# Side chains at the interface of a minibinder and ribosomal protein bL25

We start with a helical minibinder of 89 residues, lying with its second helix across the strands and a helix of its target, large ribosomal subunit protein bL25 from Rickettsia peacockii. Every structure here, and every gain, loss or tie, is computed rather than measured.

The target: MSEILELEAESRTEFGTGAARALRRAGRVPAIIYGAGKTPVSISLEEKEITKYYRKPAFISQLINLTIDKKKYKVLPKAVELHPVTDIVRHVDFVFLEEKTQKMEVPVVYEGKERALGVKRGGYFNIVKRRVTLLCDVNNIPRNVTIDVTNMPMATSLKSSKIELPKGCSFVTKKEFVLATIIGRRGAKTEAEGEQQAAEAGK

The starting design: MTLEELARRLAEEVVERLERDVRNTELTVYEFDAALYRMGGIALLTFVDWAEERGISDREQDEVARRVMRSGFFRRLMRRIRRLRRALQ

Modelled complex:
């Protein structure tokens, strides 16, 4: 069971260059909370703290309690903007947690990649999807989807229909899709693996 | 590039990105407003960072920002934003 991350936030009421300089000088970054049919809330976060948590695994699926003026709100990260050179967080979007089900991105963890049957025979484990979009019960928000790929043979594809999802979760898309493949280096064009090279799971 | 040129480019990029988001995604009005807030905030922080790296004073930063925001260029950008928002309602 994943713990809920506690973060302190401050509400923002002033905007403009003066407010932007004040945030920068205080070491804070802007953020916004929206969704669930609620009015957006403008806030700021401590830059070092949010950057530290962003760098931890599976931040995009981390359930968060934001404390704003002594009130707590359950949120999920939606988008993170980084400085292009330093990778310090510049902005965060959050969404309010819905009442019953939540559409969200969940990271995929592939266990056993390097000892998979196909990889031991000289194949290459090719990740197509590092994240999947799930519809999740709000009482069972997963941090990740873990898939054991140790028994994957060479020249095979791991498809979404073969995956056991965490309790209370389902894929948003109804069509089957490929999560990962093992590609044979020699003869990559002699089997049905050719279609896998065009997959850019990272967009 | 001058600080004023940067400000104009940042503002145009906000609108262009919003136009792409509206075209490519079914947004609610709340999601549109949040995206505008986010991109505008990032633009302001970028403006301030760039200016401070070059030793441009707080006063000059404010004067440039005010000049851009009062310009016909910016009024046209705001009309584009309002048009996009109305299309969502």
């Amino acid at each position: 069971m994943s713990e809920i991350l506690e973060l302190e936030a401050e509400s923002r009421t002033e905007f403009g260059t003066g407010a932007a300089r004040a945030l920068r000088r205080a070491g804070r970054v802007p953020a916004i909370i929206y969704g669930a049919g609620k009015t957006p809330v403008s806030i700021s976060l401590e830059e070092k703290e949010i950057t530290k948590y962003y760098r931890k695994p599976a931040f995009i699926s981390q359930l968060i309690n934001l404390t704003i003026d002594k009130k707590k709100y359950k949120v999920l990260p939606k988008a993170v903007e980084l400085h292009p050179v330093t990778d310090i967080v510049r902005h965060v979007d959050f969404v309010f947690l819905e009442e019953k089900t939540q559409k969200m991105e969940v990271p995929v963890v592939y266990e056993g990649k390097e000892r998979a049957l196909g990889v031991k025979r000289g194949g290459y484990f090719n990740i197509v999807k590092r994240r999947v979009t799930l519809l999740c019960d709000v009482n069972n928000i997963p941090r990740n989807v873990t898939i054991d790929v140790t028994n994957m043979p060479m020249a095979t594809s791991l498809k979404s229909s073969k995956i056991e999802l965490p309790k209370g979760c389902s894929f948003v898309t109804k069509k089957e899709f490929v999560l990962a493949t093992i590609i044979g280096r020699r003869g990559a064009k002699t089997e049905a693996e050719g279609e896998q090279q065009a997959a850019e799971a990272g967009k | 590039m001058t600080l004023e040129e940067l400000a104009r480019r940042l503002a145009e990029e906000v609108v262009e990105r919003l136009e792409r988001d509206v075209r490519n995604t079914e947004l609610t009005v709340y999601e549109f407003d949040a995206a505008l807030y986010r991109m505008g905030g990032i633009a302001l922080l970028t403006f301030v960072d760039w200016a401070e790296e070059r030793g441009i004073s707080d006063r000059e930063q404010d004067e440039v920002a005010r000049r851009v925001m009062r310009s016909g260029f910016f009024r046209r950008l705001m009309r584009r934003i309002r048009r996009l928002r109305r299309a969502l309602q």

The early part of the binder's second helix rests against target Ile32 and Tyr34, and its middle covers target Ala20 and Pro30. Acidic residues farther along, and on the third helix, meet target Arg21, Arg24 and Arg25. We compare each mutant with the reference, meaning the best design so far.

## Gly41Met and Asp49Glu

Both changes sit on the second helix. Gly41 has no steady partner, while Asp49 forms a salt bridge with target Arg24. This mutant is a keeper: it is predicted to bind far better, and becomes the reference.

Met41 reaches target Arg12, Phe15 and Pro30, while Glu49 lies against target Arg24 and hydrogen-bonds to His83. Filling empty space, replacing a helix-weakening glycine and lengthening the acid could all help, but we cannot divide the credit.

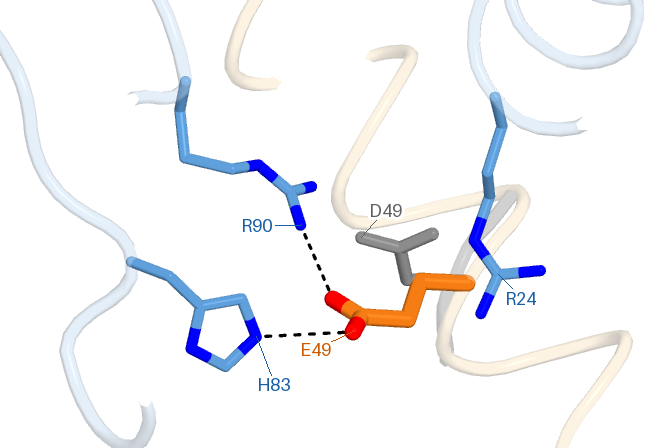
Asp49Glu, with the old side chain in gray, the new one in orange, and target Arg24, His83 and Arg90 in blue. The close-ups each come from a single predicted structure, whose polar contacts are dashed; the text goes by what most predictions agree on, which may be fewer bonds.

## Met41Phe

Met41 touches target Arg12, Phe15 and Pro30. Here's what phenylalanine does in its place: it lowers predicted affinity, so methionine stays.

The ring keeps those partners and adds target Ala19, Ala20 and Leu23, but binder Arg38 loses its salt bridge to target Glu81. Rigid bulk may be nudging the helix out of position.

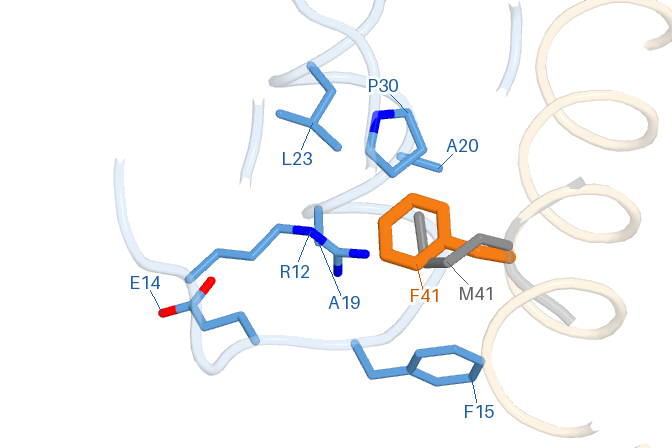
Met41Phe among target Arg12, Phe15, Ala19, Ala20, Leu23 and Pro30.

## Tyr30Ile

Early in the second helix, Tyr30 lies along the target from Gly37 to Pro40. Built from the reference, the isoleucine mutant is predicted to be the slightly stronger binder, and we carry it forward.

Ile30 leaves that stretch for target Tyr34. A compact hydrophobic side chain plausibly fits well beside that ring.

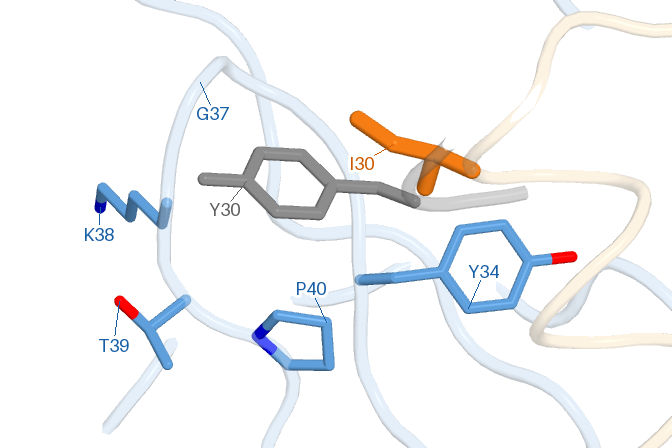
Tyr30Ile with target Tyr34 and the stretch from Gly37 to Pro40.

## Ile30Val

Now we trim a carbon from Ile30, which leans on target Tyr34. Given this change, the mutant is expected to roughly equal the reference, so isoleucine remains.

Valine still reaches target Tyr34, suggesting that either branched side chain serves. Binder Arg17 and Arg38 lose their salt bridges to target Glu81 at no evident cost.

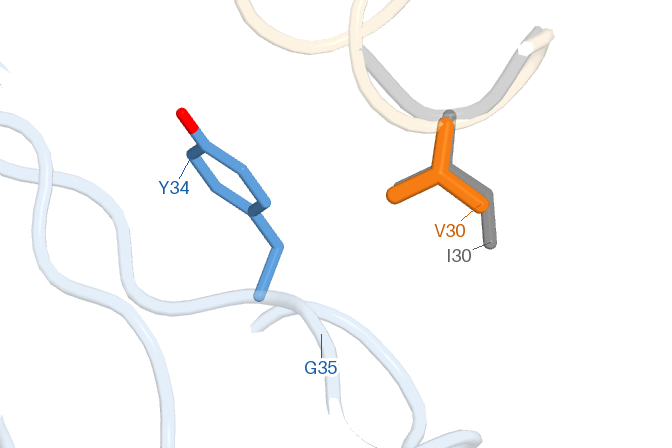
Ile30Val beside target Tyr34 and Gly35.

## Met41Glu

In the current reference, Met41 contacts target Phe15, Pro30 and His91. Once glutamate replaces it, the mutant is predicted to bind much as before. We keep methionine.

Glu41 still touches target Pro30 and forms a salt bridge with Arg12, which may repay the lost hydrophobic contact. Both tolerated residues are flexible and unbranched near the backbone, so shape may matter more here than charge.

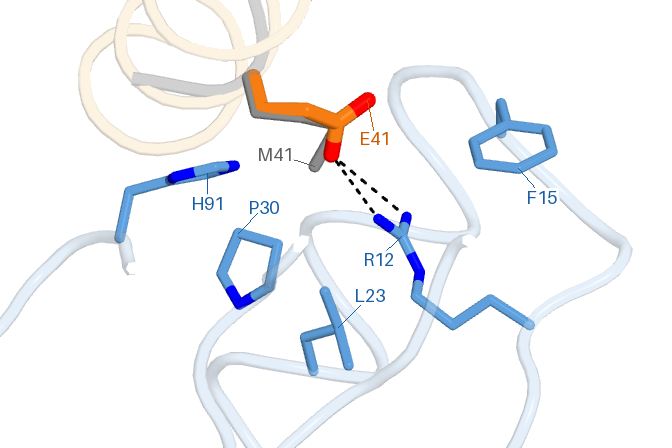
Met41Glu with target Arg12, Phe15, Pro30 and His91.

## Leu45Gln

Leu45, midway along the second helix, nestles against target Ala20 and Pro30. Changing it to glutamine makes predicted binding weaker, and the reference stands.

Gln45 keeps target Pro30 and hydrogen-bonds to the backbone of Arg90, but leaves Ala20. Binder Thr46 also loses its hydrogen bond to target Arg90. A polar amide is probably a poor cover for this nonpolar patch.

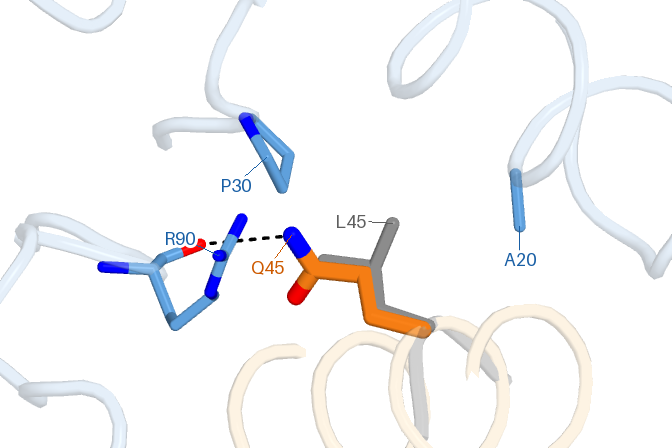
Leu45Gln near target Ala20, Pro30 and Arg90.

## Asp58Glu

Over on the third helix, Asp58 pairs with target Arg21 and Arg25. The glutamate mutant brings no real gain or loss in predicted binding, so we stay with aspartate.

Both salt bridges survive, although binder Glu52 loses its own to target Arg25. The flexible arginines can presumably accommodate either length of acid.

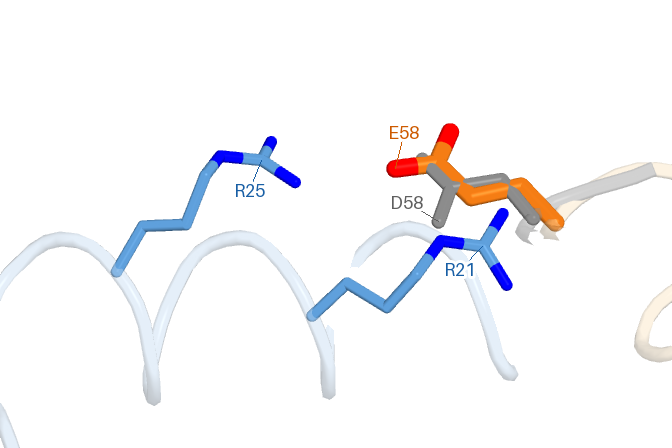
Asp58Glu with target Arg21 and Arg25.

## Leu44Tyr

Back on the second helix, Leu44 rests on target Phe15, Gly16 and Thr17. What does tyrosine do here? It leaves predicted affinity about unchanged, and leucine stays.

The ring meets the same residues, while binder Tyr37 loses its hydrogen bond to target Arg12. There seems to be room for extra bulk, but little reward.

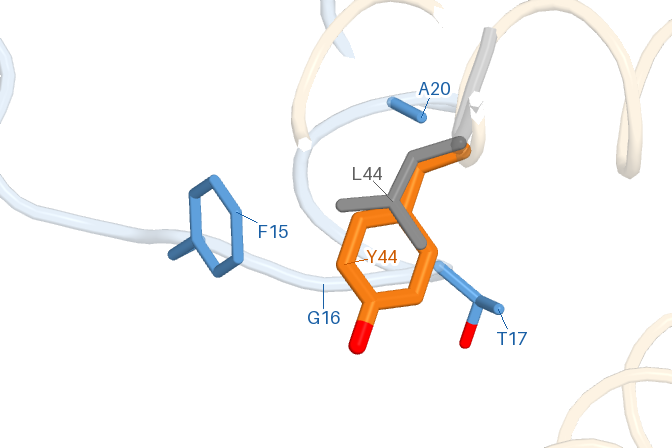
Leu44Tyr alongside target Phe15, Gly16, Thr17 and Ala20.

## Glu49Asp and Asp62Glu

Here one acid shortens and another lengthens. Glu49 contacts target Arg24 and His83, while Asp62, on the third helix, engages target Thr17 and Arg21. Set against the reference, this mutant is modelled as the weaker binder, and neither change is kept.

Asp49 forms salt bridges with target Arg24 and Arg90 but loses His83, and binder Thr46 gives up its bond to target Arg90. Glu62 retains its partners and adds the backbone of target Gly18. Lost reach at position 49 would fit our first mutant, but neither comparison isolates it.

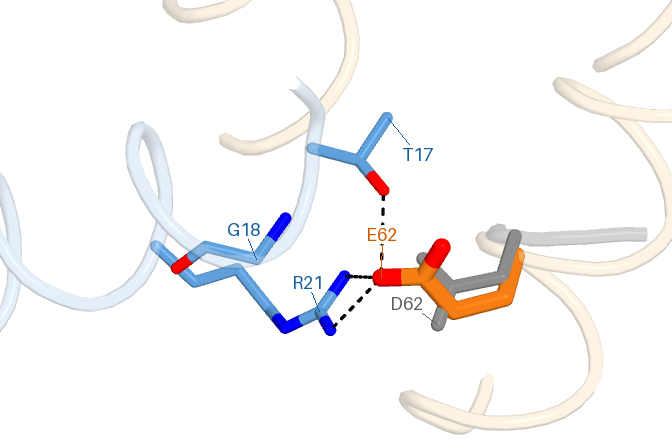
Asp62Glu with target Thr17, Gly18 and Arg21.

## Thr46Trp

Thr46, on the second helix, hydrogen-bonds to target Arg90. With tryptophan there, the mutant is expected to bind about as well as the reference, which stays in place.

Trp46 lies against target His83 and Pro84, and binder Glu49 switches from target His83 to a salt bridge with Arg90. These exchanges may simply cancel.

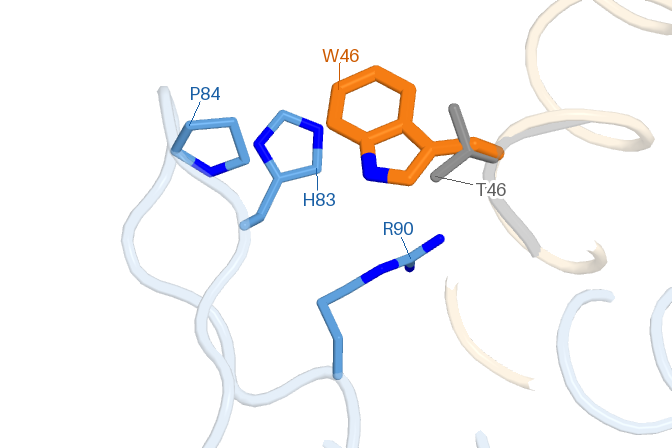
Thr46Trp near target His83, Pro84 and Arg90.

## Leu45Phe

We return to Leu45 and its partners, target Ala20 and Pro30. Once phenylalanine goes in, the mutant is predicted to bind more loosely, so we retain leucine.

The ring keeps both partners and adds target Leu23, yet binder Tyr37, Met41 and Leu44 all lose touch with target Phe15. It is likely too bulky to fit without disturbing its neighbours.

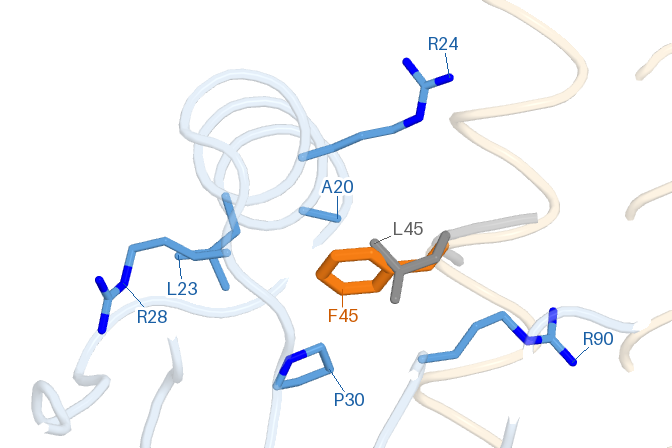
Leu45Phe among target Ala20, Leu23, Arg24 and Pro30.

## Ile42Val

Ile42, on the second helix, touches target Glu81 and His91. Shortening it to valine makes predicted binding slightly stronger, and this mutant becomes the reference.

Val42 keeps target Glu81, leaves His91 and makes a backbone hydrogen bond to Arg90, while binder Arg38 now reaches target Ala79. The smaller side chain may let the helix settle closer to the strands.

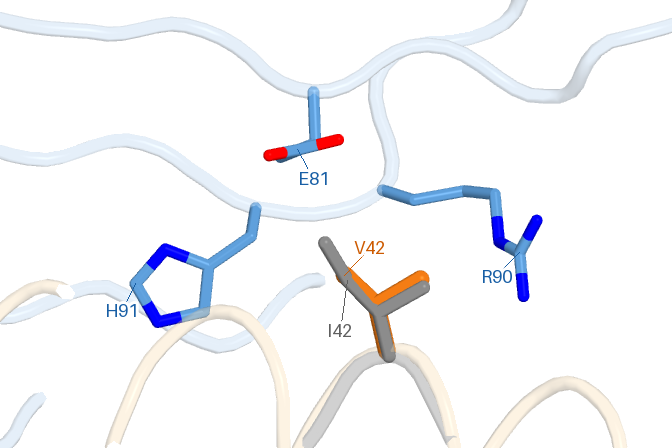
Ile42Val with target Glu81, Arg90 and His91.

## Tyr37His

On the same helix, Tyr37 hydrogen-bonds to target Arg12 and touches Phe15, Ile32 and His91. The histidine mutant shows no clear gain or loss in computed binding, so tyrosine remains.

His37 still touches target Ile32 and His91, trading Arg12 and Phe15 for hydrogen bonds to Ser42 and His91. Either polar ring appears to suit this mixed surface.

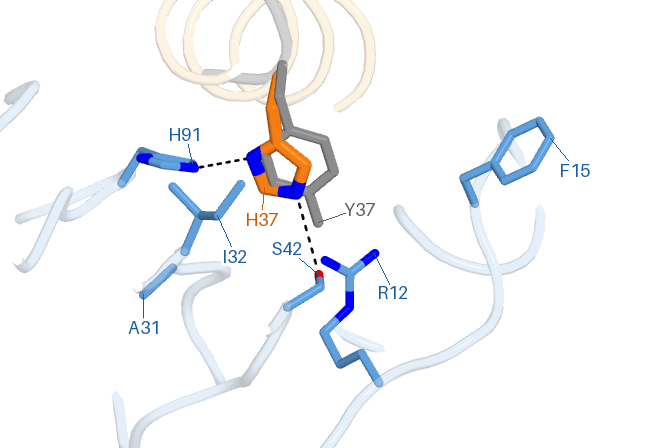
Tyr37His among target Arg12, Phe15, Ile32, Ser42 and His91.

## Leu44Met and Asp58Glu

Leu44 covers target Phe15, Gly16 and Thr17, and Asp58 pairs with target Arg21 and Arg25. Here's what changing both does: it keeps predicted affinity about the same, and we adopt neither.

Each new side chain holds the old partners, consistent with the tolerance we have already seen at these positions.

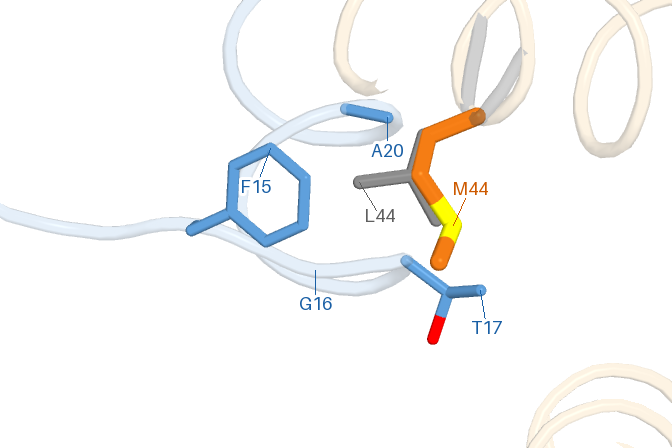
Leu44Met beside target Phe15, Gly16, Thr17 and Ala20.

## Tyr30Ile, Gly41Met, Ile42Val and Asp49Glu together

The best design carries these four changes and is predicted to bind far better than the start, with the largest step coming from the pair at positions 41 and 49.

Its sequence: MTLEELARRLAEEVVERLERDVRNTELTVIEFDAALYRMGMVALLTFVEWAEERGISDREQDEVARRVMRSGFFRRLMRRIRRLRRALQ

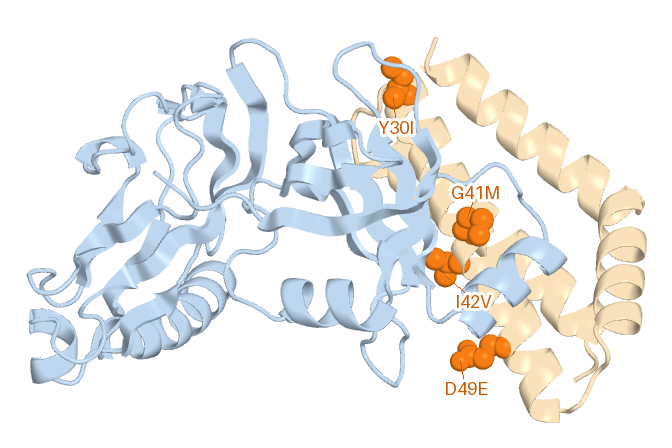
The whole complex, with the target in pale blue, the binder in pale orange, and the side chains that differ from the start as orange spheres.

So what does this target want? At the centre of the binder's second helix, the predictions favor leucine at 45, over target Ala20 and Pro30, and a flexible methionine or glutamate at 41 together with glutamate at 49. They lean slightly toward valine at 42 and a compact, branched hydrophobic residue at 30.

Around that centre, the favored design holds binder Arg38 against target Glu81 and Asp93, and presents acids at 49, 52, 58 and 62 to the arginines of the target's helix. There is latitude for either polar ring at 37, larger residues at 44 and 46, and either acid at 58. The predictions argue against phenylalanine at 41 or 45, glutamine at 45, and aspartate at 49 combined with glutamate at 62. In the middle of this interface, they appear to reward fit over sheer bulk.